Engineer: What is the target?

Analyst: Ribosome maturation factor RimM from a Cytophagales bacterium, possibly just one domain of it. The site combines a hydrophobic patch, spread over strands and a helix, with neighboring loops and acidic residues. All structures and binding outcomes here come from computation rather than measurement.

Engineer: The target sequence is: MLKHPHYFQLGRISRTHGLQGELVAILDTDKPNLYSKLDSFFLEINQKLAPHFIQKISIRGSEARILLEGINNVEQAAKFKGVEIFLPLEKLPKPNKDEFYFHDLIGCQLVDADRGILGNVEDVIDASAQKLLFFHYQGKEVLLPLVSEFVTEIDTESKILKTSVPDGLLELYMEEPKQRDKNLEK

The starting design, a 67-residue minibinder, is: MTRMEKIFLPFKFLYPEMSDSELFRYLARQFPEEAKEVPSEKEFFASIKEQIARNPKLKASLEAKKQ

How does it sit on the target?

Analyst: Its first helix lies across target L132, L143, P145 and F150. Its second reaches the target loop around A129, and its last rests near target D167 and L172. Each variant is compared with the parent sequence, the best design up to that point.

Engineer: What does Y26F in the second helix do?

Analyst: Predicted affinity is about the same. Removing the hydroxyl loses a hydrogen bond to target Q130, along with packing on F42, while the ring stays against target P51 and F53. That bond seems dispensable here.

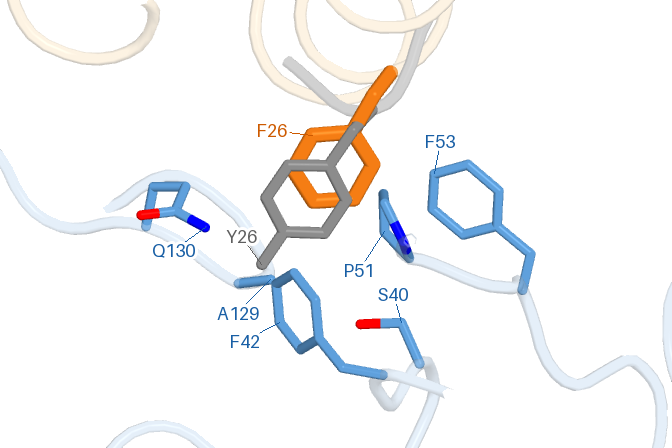
Y26F near target F42, P51, F53 and Q130, with the old side chain gray, the new one orange and target residues blue. These views use one predicted model apiece and draw its polar contacts as dashes; some don't hold up in repeat predictions, and the text doesn't count them.

Engineer: And K65R, in the last helix?

Analyst: There is no appreciable predicted change. Arginine keeps lysine's salt bridge to target E149 and hydrogen bond to target H6, adding some packing on H6. Either positive side chain appears to serve.

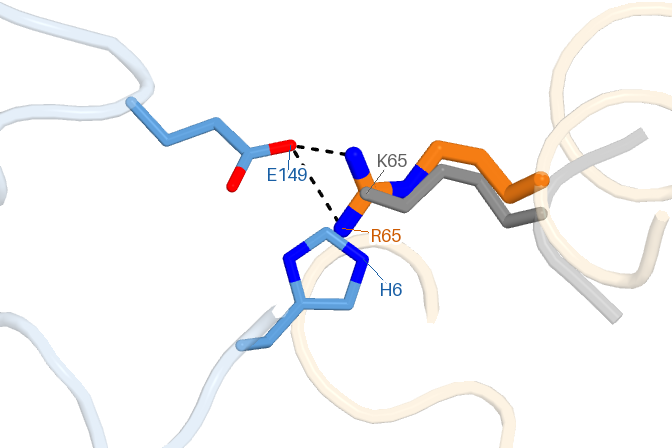
K65R with target H6 and E149.

Engineer: What about E17D, in the loop after the first helix?

Analyst: It is an equally good predicted binder. Glutamate only grazes target K48 and L49, and the shorter aspartate rests against K48 without forming a salt bridge.

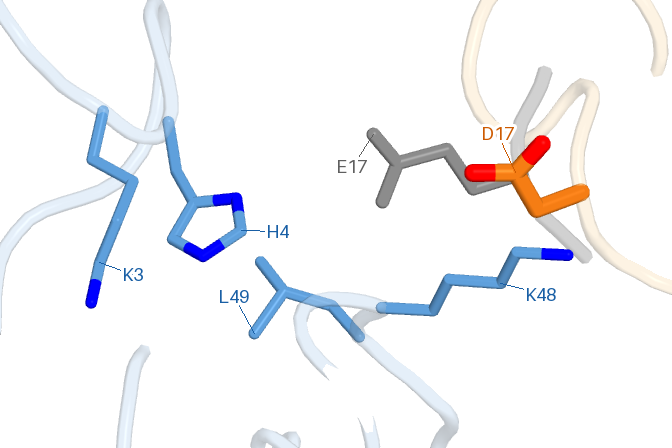
E17D beside target K48 and L49.

Engineer: How does R54M in the fourth helix fare?

Analyst: Predicted binding holds level. Arginine has no lasting contact with the target, and methionine merely brushes target E175 and K178.

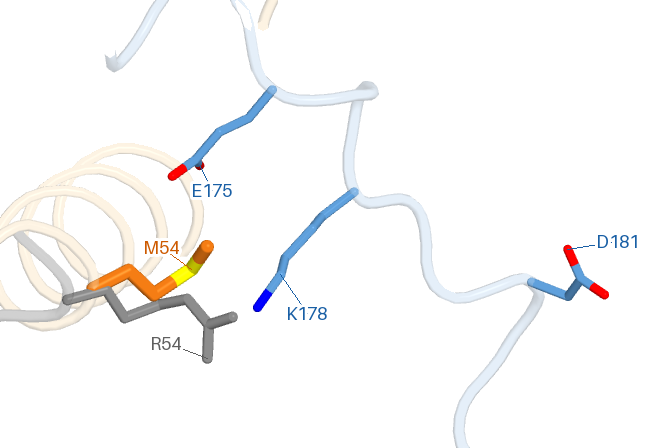
R54M near target E175, K178 and D181.

Engineer: And R54G at the same position?

Analyst: That leaves predicted affinity about where it was. Glycine makes no stable contact either, which suggests the interface has little use for this side chain.

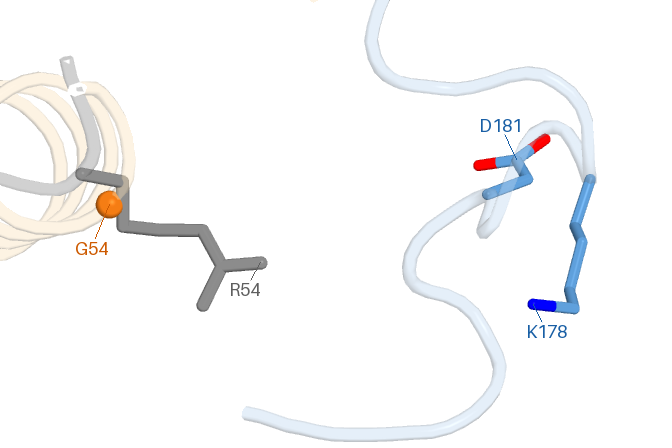
R54G near target K178 and D181.

Engineer: What happens with Y15H, just past the first helix?

Analyst: Neither a gain nor a loss is predicted. Tyrosine packs against target Y7, F42 and P88 and hydrogen-bonds to Q130. The smaller histidine keeps P88 and bonds to target E90 instead, perhaps making up for what it gives away.

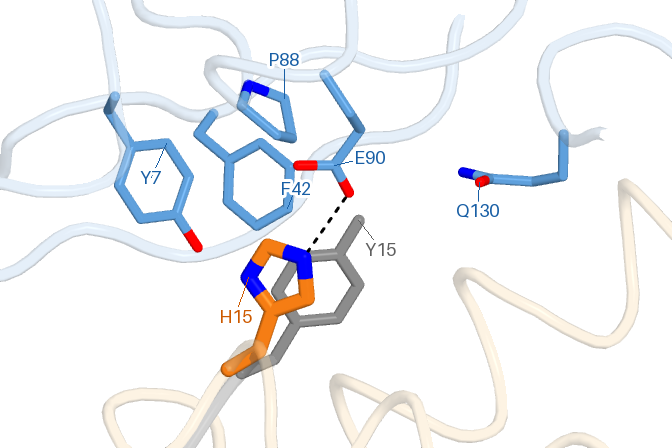
Y15H among target Y7, F42, P88, E90 and Q130.

Engineer: What about N55D, in the loop before the last helix?

Analyst: It is a poorer predicted binder, so asparagine stays. The amide lies against target L172, whereas aspartate hardly reaches G168, and binder Y15 also loses its bond to target Q130. A negative charge may be unwelcome beside a leucine in an already acidic stretch of the target.

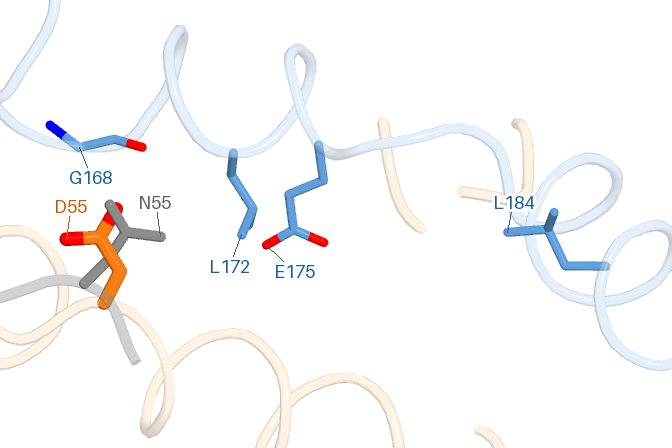
N55D near target G168, L172 and E175.

Engineer: How about R25M, in the second helix?

Analyst: The prediction hardly moves. Methionine finds target F53, where arginine had no consistent partner, but binder N55 slips off target L172. The added hydrophobic contact brings no net benefit.

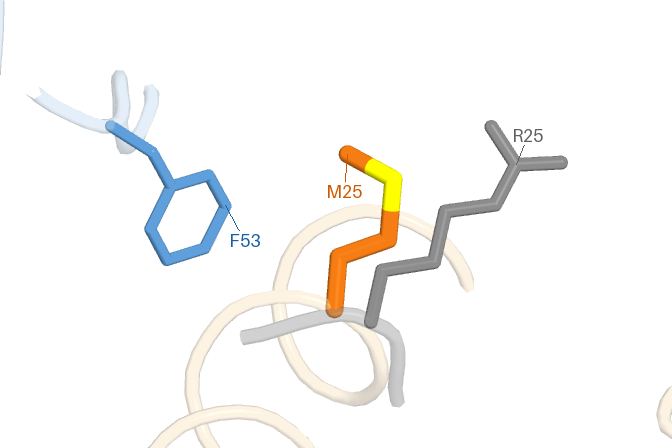
R25M with target F53.

Engineer: And Q30E, further along that helix?

Analyst: This is a predicted gain, and the variant becomes the parent sequence. Glutamine packs against target A129 and hydrogen-bonds to its backbone. Glutamate nestles along the target loop from A127 to Q130, bonding to the backbone of S128, A129 and Q130. A carboxylate is well suited to accepting hydrogen bonds from a row of backbone NH groups, which probably explains the improvement.

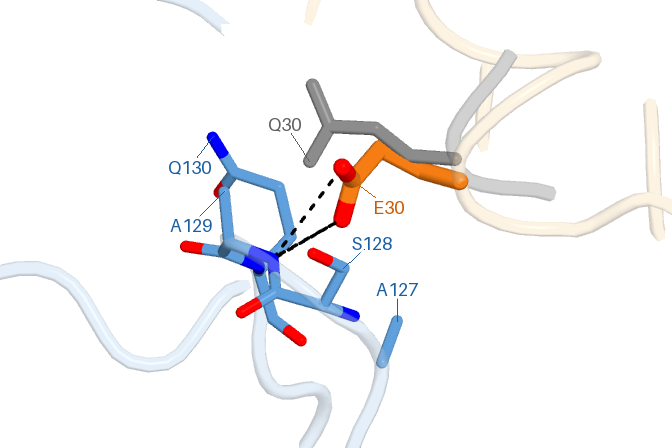
Q30E with target A127, S128, A129 and Q130.

Engineer: What does E17S do on that background?

Analyst: Predicted affinity is essentially unchanged. Glutamate only skims target A50 in this parent, and serine has no steady partner. Binder Q51 settles against target L172, to no evident advantage.

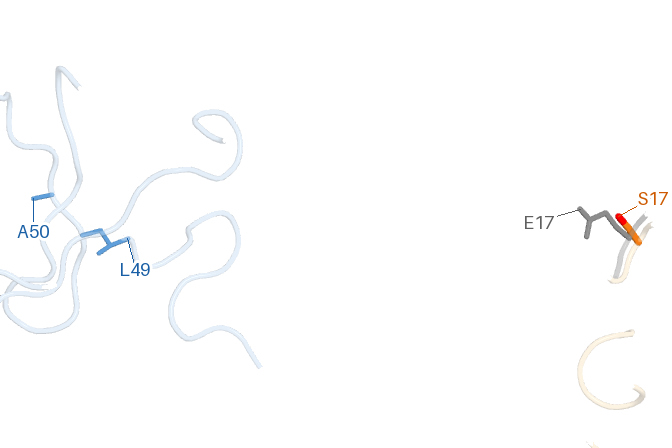
E17S near target L49 and A50.

Engineer: What about I7Y, in the first helix?

Analyst: It brings a large predicted loss. Isoleucine fits against target L132 and L143. With tyrosine the binder cannot be placed reliably, so its new contacts are unknown. A bulky ring with a polar tip may fit poorly against those leucines.

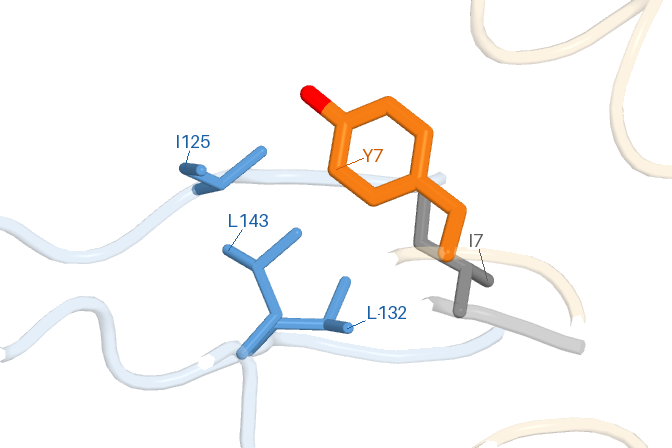
I7Y near target I125, L132 and L143.

Engineer: And F13Y, in the same helix?

Analyst: Predicted affinity is higher, so this substitution joins Q30E in the parent sequence. The ring still lies on target F150 and P166 and now also touches L169, while binder Y15 picks up target Y7. Slightly fuller packing could be responsible, since no hydrogen bond from the new hydroxyl to the target appears.

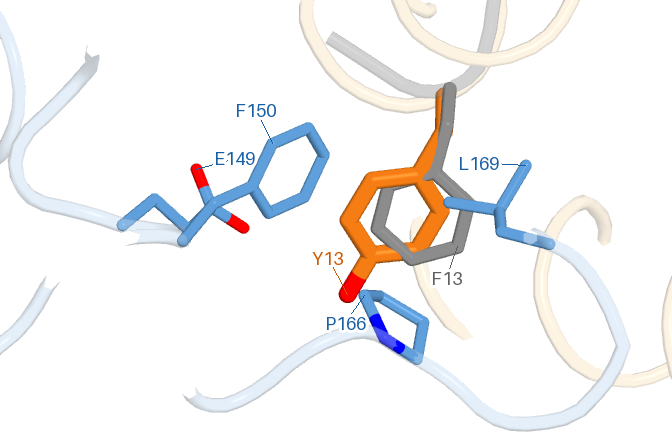
F13Y among target E149, F150, P166 and L169.

Engineer: How does M1Q at the N-terminus fare?

Analyst: It is predicted to bind about as well as the parent. Methionine covers target L172 and Y173, while glutamine only grazes L172 and E175. This terminal packing seems to contribute little.

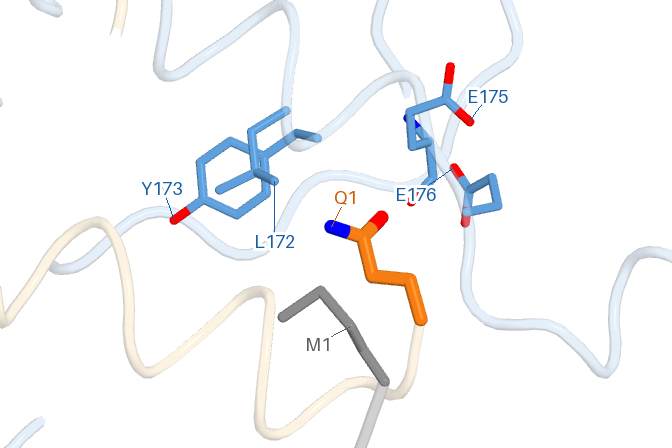
M1Q near target L172, Y173 and E175.

Engineer: What happens with I7F?

Analyst: The variant is a much poorer predicted binder. Phenylalanine still meets target L132 and L143, but binder M1 leaves target Y173, and the bonds from binder Y26 to target Q130 and from binder E30 to the target A129 backbone disappear. Since tyrosine also fares badly, the likely problem is ring bulk shifting the binder, even without a hydroxyl.

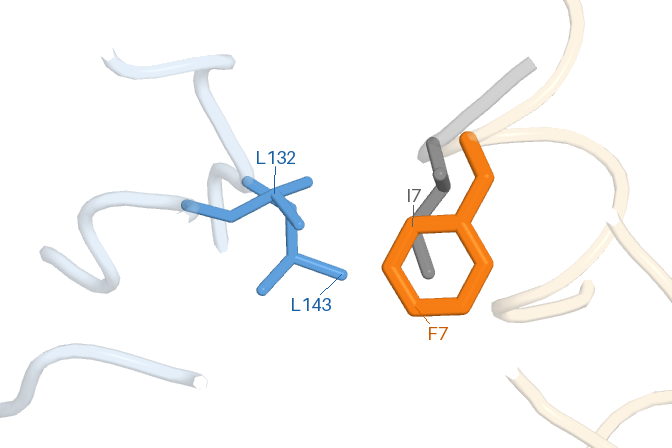
I7F with target L132 and L143.

Engineer: And E17A?

Analyst: A gain is predicted, and alanine is carried into the parent sequence. Glutamate rests on target K48 in the preceding parent, whereas alanine has no lasting contact, and binder Y15 loses target Y7. The contacts do not explain this result, particularly as aspartate and serine were neutral in earlier parents.

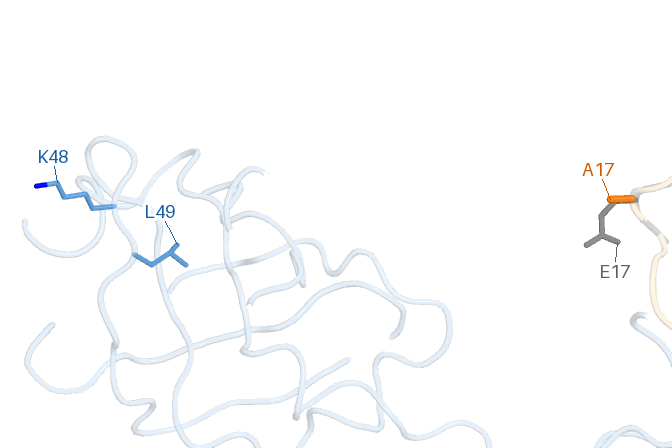
E17A near target K48 and L49.

Engineer: What about F31H, just after the second helix?

Analyst: Predicted affinity is far lower. Phenylalanine packs against target A127, Q130 and L132, and histidine keeps only L132. Binder Y26 also loses its hold on target Q130, while binder E30 trades packing on target S128 for a hydrogen bond. The smaller, more polar ring probably fills this spot too poorly to support its neighbors.

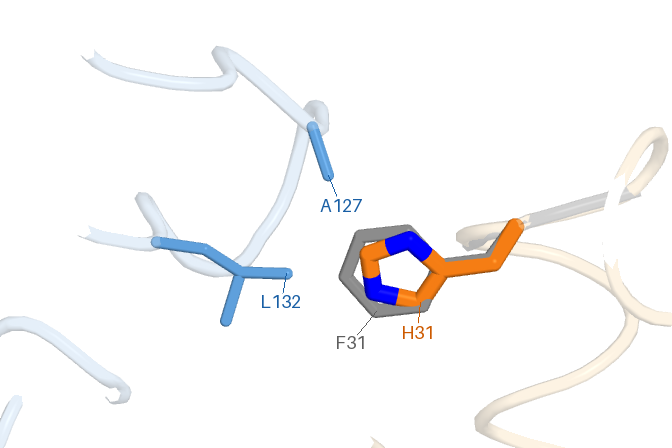
F31H near target A127 and L132, with the old binder overlaid on the new pose.

Engineer: How does Y13R fare?

Analyst: The predicted loss is large. Arginine forms a salt bridge with target E149 and touches P166 and L169, but gives up tyrosine's packing on F150. Binder S61 also loses its bond to the target D167 backbone. An ion pair apparently cannot replace the aromatic contact that both phenylalanine and tyrosine provide.

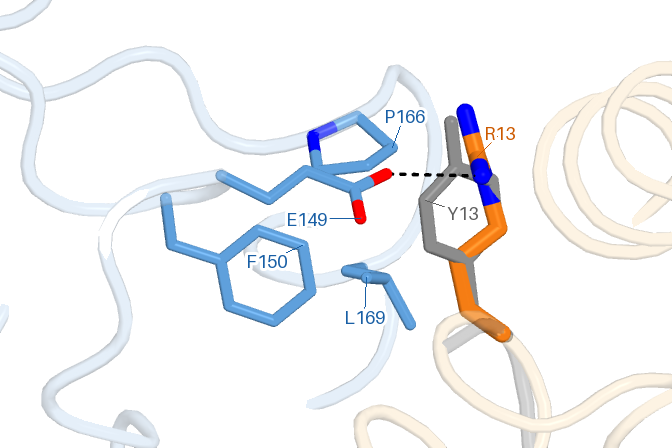
Y13R among target E149, F150, P166 and L169, with the old binder overlaid on the new pose.

Engineer: And Q51R, in the fourth helix?

Analyst: Predicted binding is much the same, so the parent sequence stands. Glutamine lies against target L172 and arginine scarcely touches it, suggesting that this contact is peripheral.

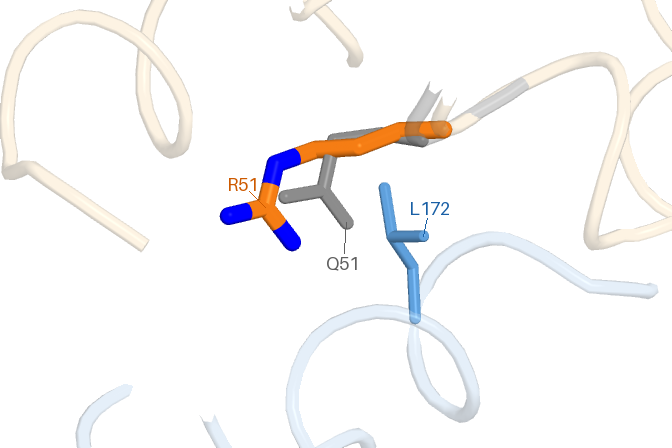
Q51R with target L172.

Engineer: Which design is best overall?

Analyst: F13Y+E17A+Q30E is a far better predicted binder than the start, with a confidently modelled interface. Its sequence is: MTRMEKIFLPFKYLYPAMSDSELFRYLAREFPEEAKEVPSEKEFFASIKEQIARNPKLKASLEAKKQ

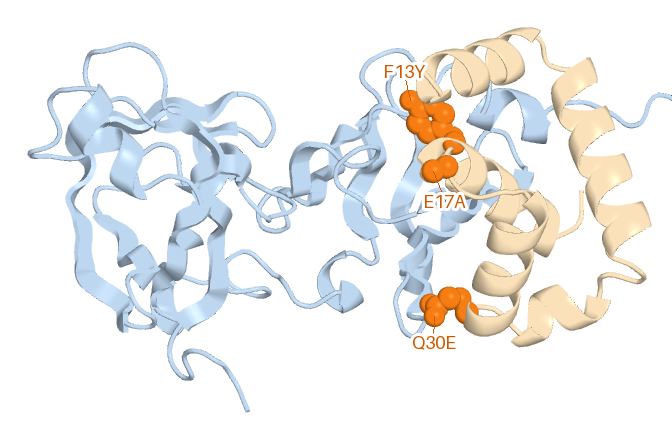
The final complex, with the target pale blue, the binder pale orange and the side chains that differ from the start as orange spheres.

Engineer: So what does this target want from a binder?

Analyst: The predictions favor closely fitted hydrophobic packing alongside hydrogen bonds to loop backbone. On the binder, that means isoleucine at 7 against target L132 and L143, an aromatic at 13, preferably tyrosine, on target F150 and P166, and phenylalanine at 31 against target A127, Q130 and L132. Glutamate at 30 suits the target backbone from S128 to Q130. Asparagine is preferred to aspartate at 55, and alanine is favored at 17 for unclear reasons.

Binder P10, F11 and L14 cover target P145, and binder R3 and K6 pair with target E141, though no variant tests them. Binder positions 1, 15, 25, 26, 51, 54 and 65 tolerate the substitutions tried. The predictions argue against aromatic bulk at 7, histidine at 31, negative charge at 55, and trading the ring at 13 for a salt bridge.